# An antibody Fv against ThiamineS protein

The surface that this antibody Fv covered on ThiamineS protein from Desulfovibrionales was a stretch of β-sheet with exposed hydrophobic side chains, bordered by loops and charged residues. All structures and effects described here came from a prediction model, not from measurement, and real binding may differ.

Target: MDIEIKCFATLSRFTPEGGRMQLDGGTTVAGVMQALGIAADDVKIVFINGIHATPETVLQSGDRLGLFPAVGGG

Starting Fv: VH: QITLKESGPTLVKPTQTLTLTCTFSGFSASSSSFGVSWIRQPPGKALEWLALINFRDQKLNNPSLKSRLTVTKDTSKNQVVLTMTNMDPVDTATYYCARGDFSRTFYYWGQGTLVTVSS VL: DIQMTQSPSSLSTSVGDRVTITCRASQGISLLLAWYQQKPGKAPKLLIYEADKLESGVASRFSGSGSGTDFTFTISSLQPEDVATYFCQQYPTNHTTFGQGTKLEIK

Folding the sequences together gives this model.
Amino acid sequence: MDIEIKCFATLSRFTPEGGRMQLDGGTTVAGVMQALGIAADDVKIVFINGIHATPETVLQSGDRLGLFPAVGGG
Amino acid sequence: QITLKESGPTLVKPTQTLTLTCTFSGFSASSSSFGVSWIRQPPGKALEWLALINFRDQKLNNPSLKSRLTVTKDTSKNQVVLTMTNMDPVDTATYYCARGDFSRTFYYWGQGTLVTVSS
Amino acid sequence: DIQMTQSPSSLSTSVGDRVTITCRASQGISLLLAWYQQKPGKAPKLLIYEADKLESGVASRFSGSGSGTDFTFTISSLQPEDVATYFCQQYPTNHTTFGQGTKLEIK
């Protein structure tokens, strides 16, 4: 399956060239984070298609994944 | 060019159901970047987000209004439709539809339509 | 729900002055804050997204800063066309919320 992905702020360096990934069916957001080398504790906010999601969410082909850092401030 | 325009009744009686249509152009409802929200603004007051629909027909409603709101889209007509039940005078507001995404949020807005709820 | 508290509620100042408006979120929202301009009878216009990124076509005198809970919007040199209401928006949650607005006027 094929997804779009954008990693923001301090995570921006993990965004794949072209902003797309090929994945096996059933891959979760956590699986993508592992594949990109992103530590789970570094991601605070996950969006899929404009809706807040979790690391356990299963991706579908054509999804748009956004990852935002665990930036201090709260 | 991207445009959105709200249409529907401008006067509604208390307890009636409001139906508003957002007609858009310059982007597709089947695009993976599609996301349209409804937002309202009572005269002189803050904006209030109402609902969102995306290209997969996933929907979110403002939890304070959840049971009153239905949002749907018609991809072939380039339309998003808001239905809001049991209207009350406090629901008097300008209603907007807006295109957004999680990066830039609401970057295109319709002109808005004032809906007055009065006996 | 995340509440956005904006200050001041209104501001009257002179052309050429520096304008500063603040928003505070009731809990941490990272960088996911936007600023809008709204003129009477018009739809809001997005100025700033992701706390400090200028939307395309927006004049460079507008800027934003902050992260976490405390955010600042600045107009470096007020122009006559900047008379409007300004407000912030948080969007890291499924229930996006807006600040109550700051009405900006010229003395």

Binder residues are marked heavy or light, and all others belong to the target. Numbering is sequential along each chain. Each variant was made from, and compared with, the best design so far, called the reference.

## The sheet face and its borders

Binding-wise, the variant with heavy F102W and light L31F was predicted to be improved, and it became the reference. Heavy F102 had rested on target F8, F47, G66 and F68. The tryptophan left F47 and F68 and spread toward E4, I5, K6, R64 and L65, while heavy D101 gained a salt bridge with R64. Light L31 had only grazed A9, whereas the broader phenylalanine lay against A9, P69, V71 and G72. Either mutation could have supplied the gain.

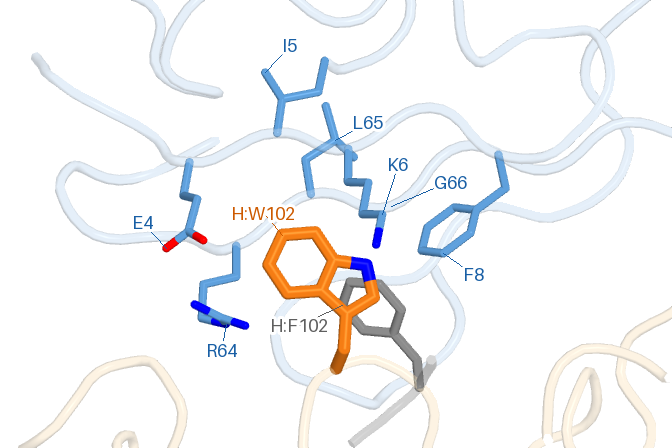
Heavy F102W near target E4, K6, F8 and R64, with the old side chain gray, the new one orange and target residues blue. Dashes in these pictures mark polar contacts in a single prediction; only those that persist from model to model count as bonds in the text.

The predicted effect of heavy S33F with light L32G on binding was neutral, so the reference stood. Heavy S33 had leaned on target R64, which the phenylalanine hardly reached. Glycine at light 32 gave up the leucine's packing on I45 and most of that on F68. The heavy D101 salt bridge also went, but heavy F34 settled against N49 and R64, and light E50 hydrogen-bonded to the A9 backbone. These gains may have offset the losses.

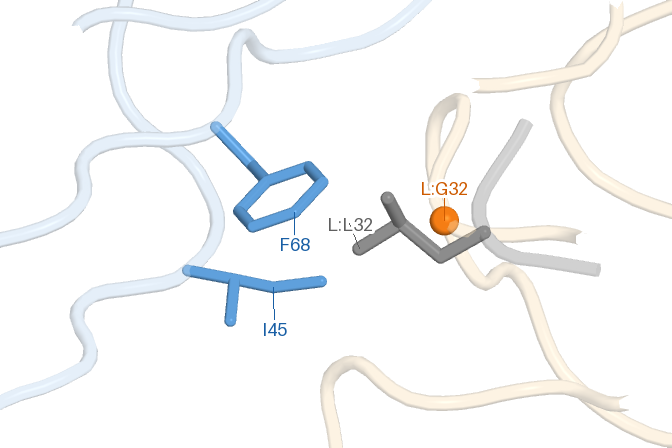
Light L32G beside target I45 and F68.

## Heavy CDR2 and the loops facing it

With heavy R56L and Q58E, the binder was expected to be looser than the reference, and both were dropped. Heavy R56 had formed a salt bridge with target D63 and hydrogen bonds to Q60 and the S61 backbone. Leucine, whose side chain can form neither, merely brushed N49 and D63. Glutamate at heavy 58 kept the glutamine's contact with I51. The missing arginine seemed the likelier cause, though it was not tested alone.

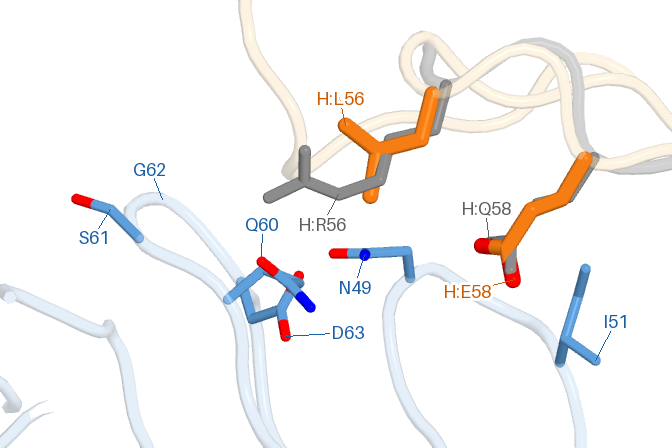
Heavy R56L and Q58E with target N49, I51, Q60, S61 and D63.

The heavy L52H and L60F variant was impaired in modelled binding and was set aside. Both leucines had nestled against target I51. The histidine made only a glancing contact with G50, and the phenylalanine found no stable partner. Aliphatic side chains probably fitted around this isoleucine more easily than the pair of rigid rings did.

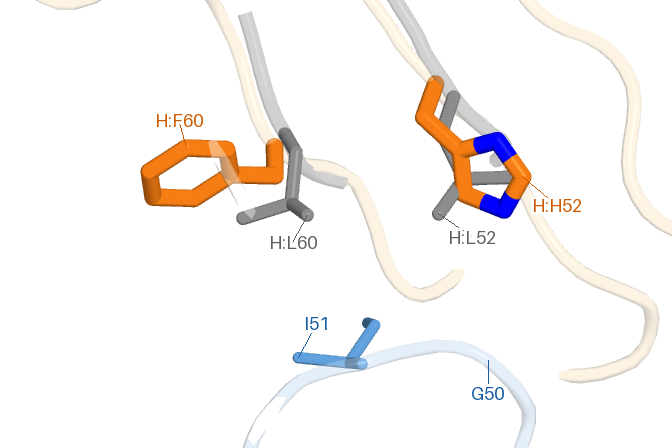
Heavy L52H and L60F near target G50 and I51.

## Around F8, F68 and the C-terminal loop

Heavy S33T with S103F had a neutral computed effect on binding, and neither was kept. Heavy S103 had skimmed target F47 and F68, and the phenylalanine made fuller contact with F8 and F68. However, threonine at heavy 33 lost the serine's contact with R64, light P92 left I45, and light S30 lost its hydrogen bond to the P69 backbone. The added aromatic packing may only have balanced these losses.

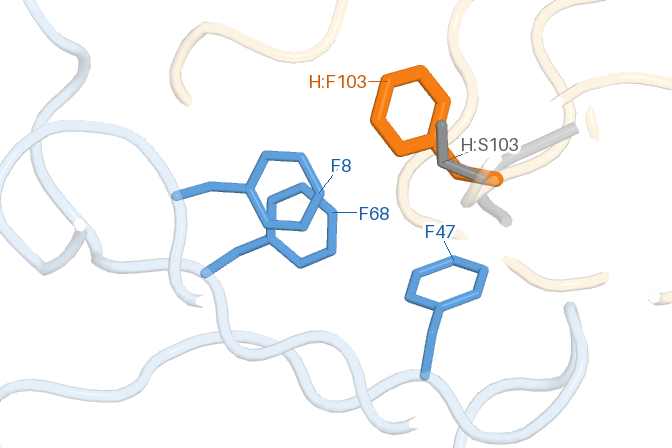
Heavy S103F among target F8, F47 and F68.

Heavy N54D with light S30R left predicted binding on par with the reference, which stayed in place. Heavy N54 had hydrogen-bonded to the backbone of target N49, and the aspartate still bonded to that residue. At light 30, the serine's bond to the P69 backbone gave way to a long arginine lying along K44, I45 and A70. Heavy R56 lost its bond to S61, among other lapsed contacts, so the result looked like an even trade.

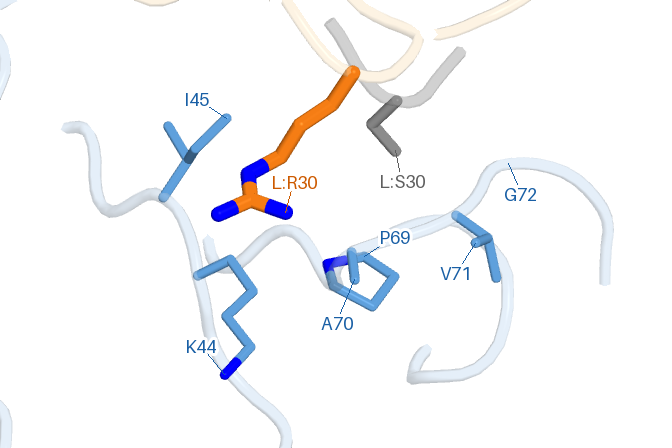
Light S30R with target K44, I45, P69 and A70.

In terms of binding, the light F31N variant was predicted to be impaired, so phenylalanine stayed. The ring had covered target A9, P69, V71 and G72, while asparagine scarcely met A9. Neighbouring light S30 picked up V71 but lost its bond to P69. This single mutation suggested that the largely nonpolar patch favored a broad hydrophobic side chain over a small polar one.

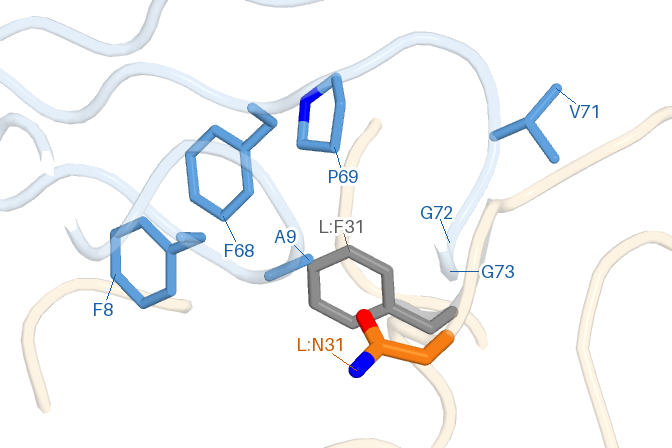
Light F31N beside target A9, P69, V71 and G72.

The effect of light E50F on modelled binding was negative, and it was discarded. The glutamate had only a faint contact with target F8, whereas the phenylalanine pressed against F8 and F68. Light S30 again lost its bond to P69, but that had also happened in neutral variants. The contacts therefore did not readily explain the decline.

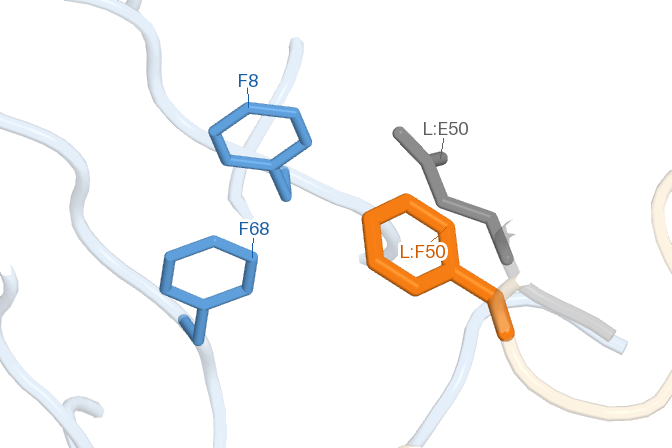
Light E50F next to target F8 and F68.

## The CDR3 loops against F47 and H52

With heavy W102Q and light N94L, the binder was computed to be looser than the reference, and the pair was rejected. Glutamine exchanged the tryptophan's wide footprint for target F47 and F68. Light N94 had rested on H52 and hydrogen-bonded to its backbone, while leucine, lacking an amide, barely reached it. Heavy D101 also lost its salt bridge, and heavy Q58 left I51. Either mutation could have been responsible.

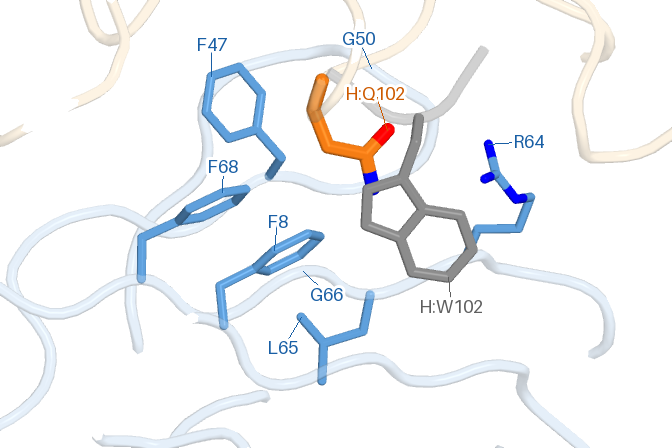
Heavy W102Q with target F8, F47, R64 and F68.

Binding-wise, the variant with heavy W102Q and light T93Y was predicted to be greatly improved, and it became the reference. Glutamine again moved onto target F47 and F68, this time also hydrogen-bonding to R64, although the heavy D101 salt bridge was lost. Light T93 had made no lasting contact, whereas the tyrosine lay against H52. Since the preceding variant shared the glutamine, the contrast pointed to the light chain near H52: adding the tyrosine, retaining light N94, or both.

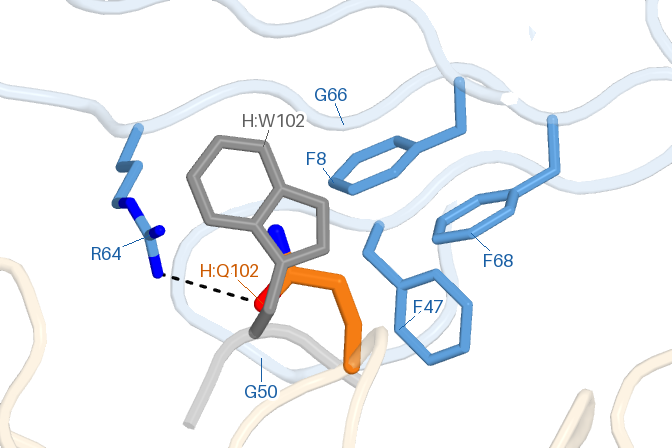
Heavy W102Q near target F8, F47, R64 and F68, with the old binder laid onto the new pose.

## Heavy CDR1 and the N49 loop

The computed effect of heavy G35Q on binding was positive, and this variant became the reference. Glycine had no steady contact with the target, while glutamine reached G50. Heavy Q102 also gained contact with F8, though heavy R56 lost its bond to Q60. A target glycine leaves room for an approaching side chain, and the new glutamine plausibly filled that space.

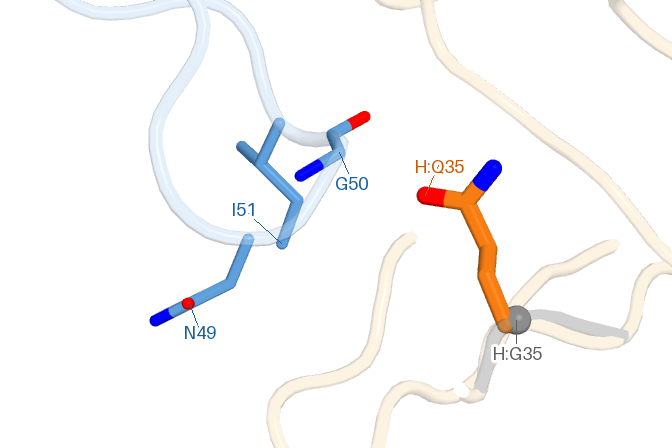
Heavy G35Q facing target N49, G50 and I51.

With heavy S33M and F55L, the binder was expected to be far looser than the reference, and neither was retained. Methionine lay against target R64, which the serine had only grazed in this reference, and leucine kept the phenylalanine's contact with N49. R64 even gained hydrogen bonds to heavy Q102 and the heavy S32 backbone. These contacts did not account for so large a loss.

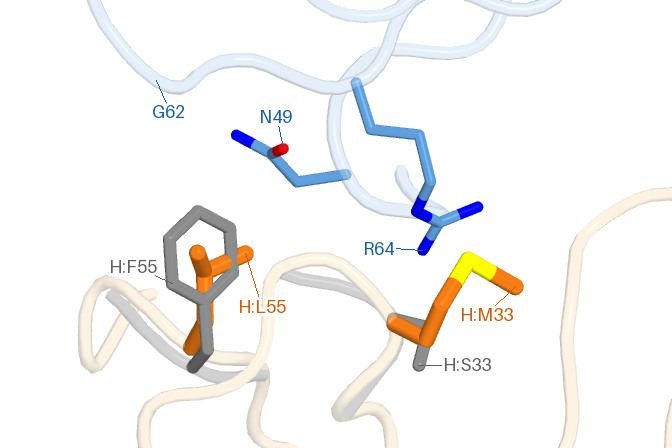
Heavy F55L and S33M with target N49, G62 and R64.

## Across the sheet from I45 to R64

The heavy Q102W variant was severely impaired in predicted binding, so glutamine stayed. Glutamine had sat on target F8, F47 and F68. Tryptophan returned to E4, I5, K6, F8, R64, L65 and G66, leaving F47 and F68. This reversal isolated heavy 102 and showed a strong preference for glutamine with heavy Q35 and light Y93 present. Fitting against the aromatic cluster apparently mattered more here than a wide footprint.

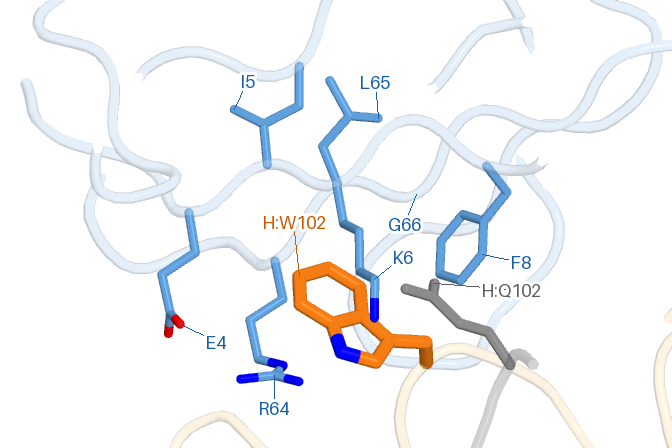
Heavy Q102W over target E4, K6, F8, R64 and G66.

The modelled effect of light E50G on binding was strongly negative, and it was dropped. Glutamate had lightly touched target F8 and F68, and glycine made no stable contact. Heavy Q102 lost F8, while heavy R56 regained its bond to Q60. As phenylalanine had also fared worse here, the glutamate may have contributed through its charge or by supporting nearby loops, which its direct contacts would not reveal.

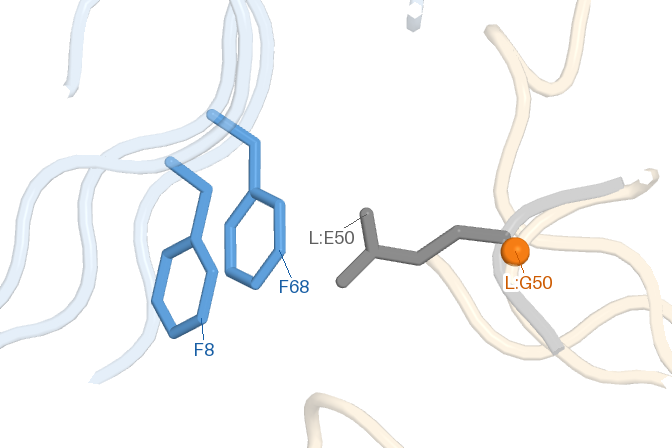
Light E50G near target F8 and F68.

With heavy R56N and light L32W, the binder was predicted to be far looser than the reference, which was retained. Heavy R56 had engaged target D63 and the S61 backbone, and light L32 had fitted against I45, F47 and F68. The variant could not be placed reliably on the target, so its contacts were unknown. A lost salt bridge and crowding by tryptophan were both possible causes.

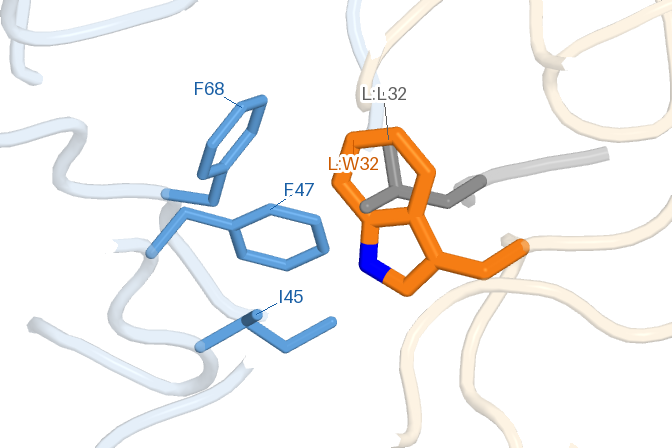
Light L32W with target I45, F47 and F68.

Binding-wise, the heavy D101E variant was computed to be essentially unchanged, and aspartate was kept. Heavy D101 formed a salt bridge with target R64 in this reference, whereas the longer glutamate hardly met it. That bridge seemed to add little, as is common for ion pairs competing with water.

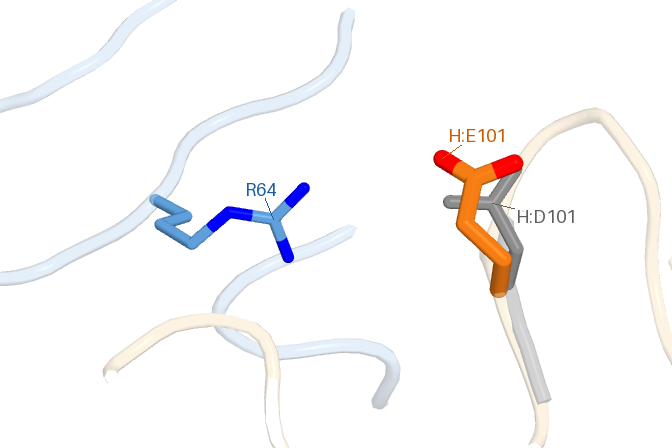
Heavy D101E beside target R64.

## The whole interface

The best design carried heavy G35Q and F102Q with light L31F and T93Y. It was predicted to bind far better than the starting Fv, and its interface was modelled with confidence.

Final Fv: VH: QITLKESGPTLVKPTQTLTLTCTFSGFSASSSSFQVSWIRQPPGKALEWLALINFRDQKLNNPSLKSRLTVTKDTSKNQVVLTMTNMDPVDTATYYCARGDQSRTFYYWGQGTLVTVSS VL: DIQMTQSPSSLSTSVGDRVTITCRASQGISFLLAWYQQKPGKAPKLLIYEADKLESGVASRFSGSGSGTDFTFTISSLQPEDVATYFCQQYPYNHTTFGQGTKLEIK

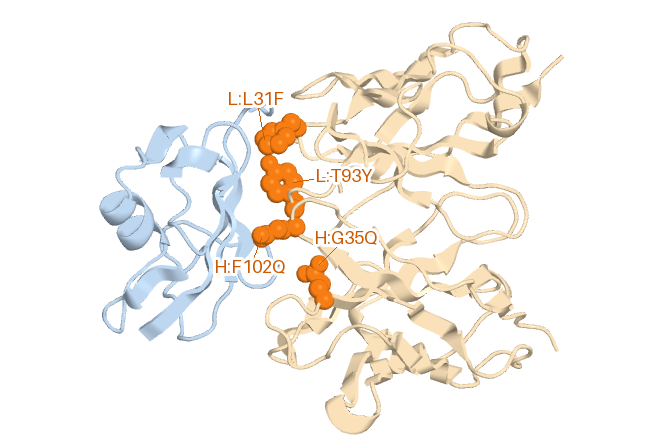
The final complex, with the target pale blue, the binder pale orange and side chains that differ from the start as orange spheres.

The clearest preferences came from single mutations. The predictions favored glutamine at heavy 102 against target F8, F47 and F68, glutamine at heavy 35 reaching G50, phenylalanine at light 31 over A9 and the P69 loop, and glutamate at light 50.

Paired mutations gave less certain support to a positively charged heavy R56 opposite D63, leucines at heavy 52 and 60 around I51, and an aromatic light Y93 with a hydrogen-bonding light N94 at H52. Heavy F55 and light L32 looked prudent to keep, although neither was tested alone.

The predictions argued against tryptophan at heavy 102 in the final setting, a small polar residue at light 31, and replacing light E50 or heavy R56. Extra aromatic bulk on F8 and F68, from heavy 103 or light 50, brought no predicted gain despite fuller contact.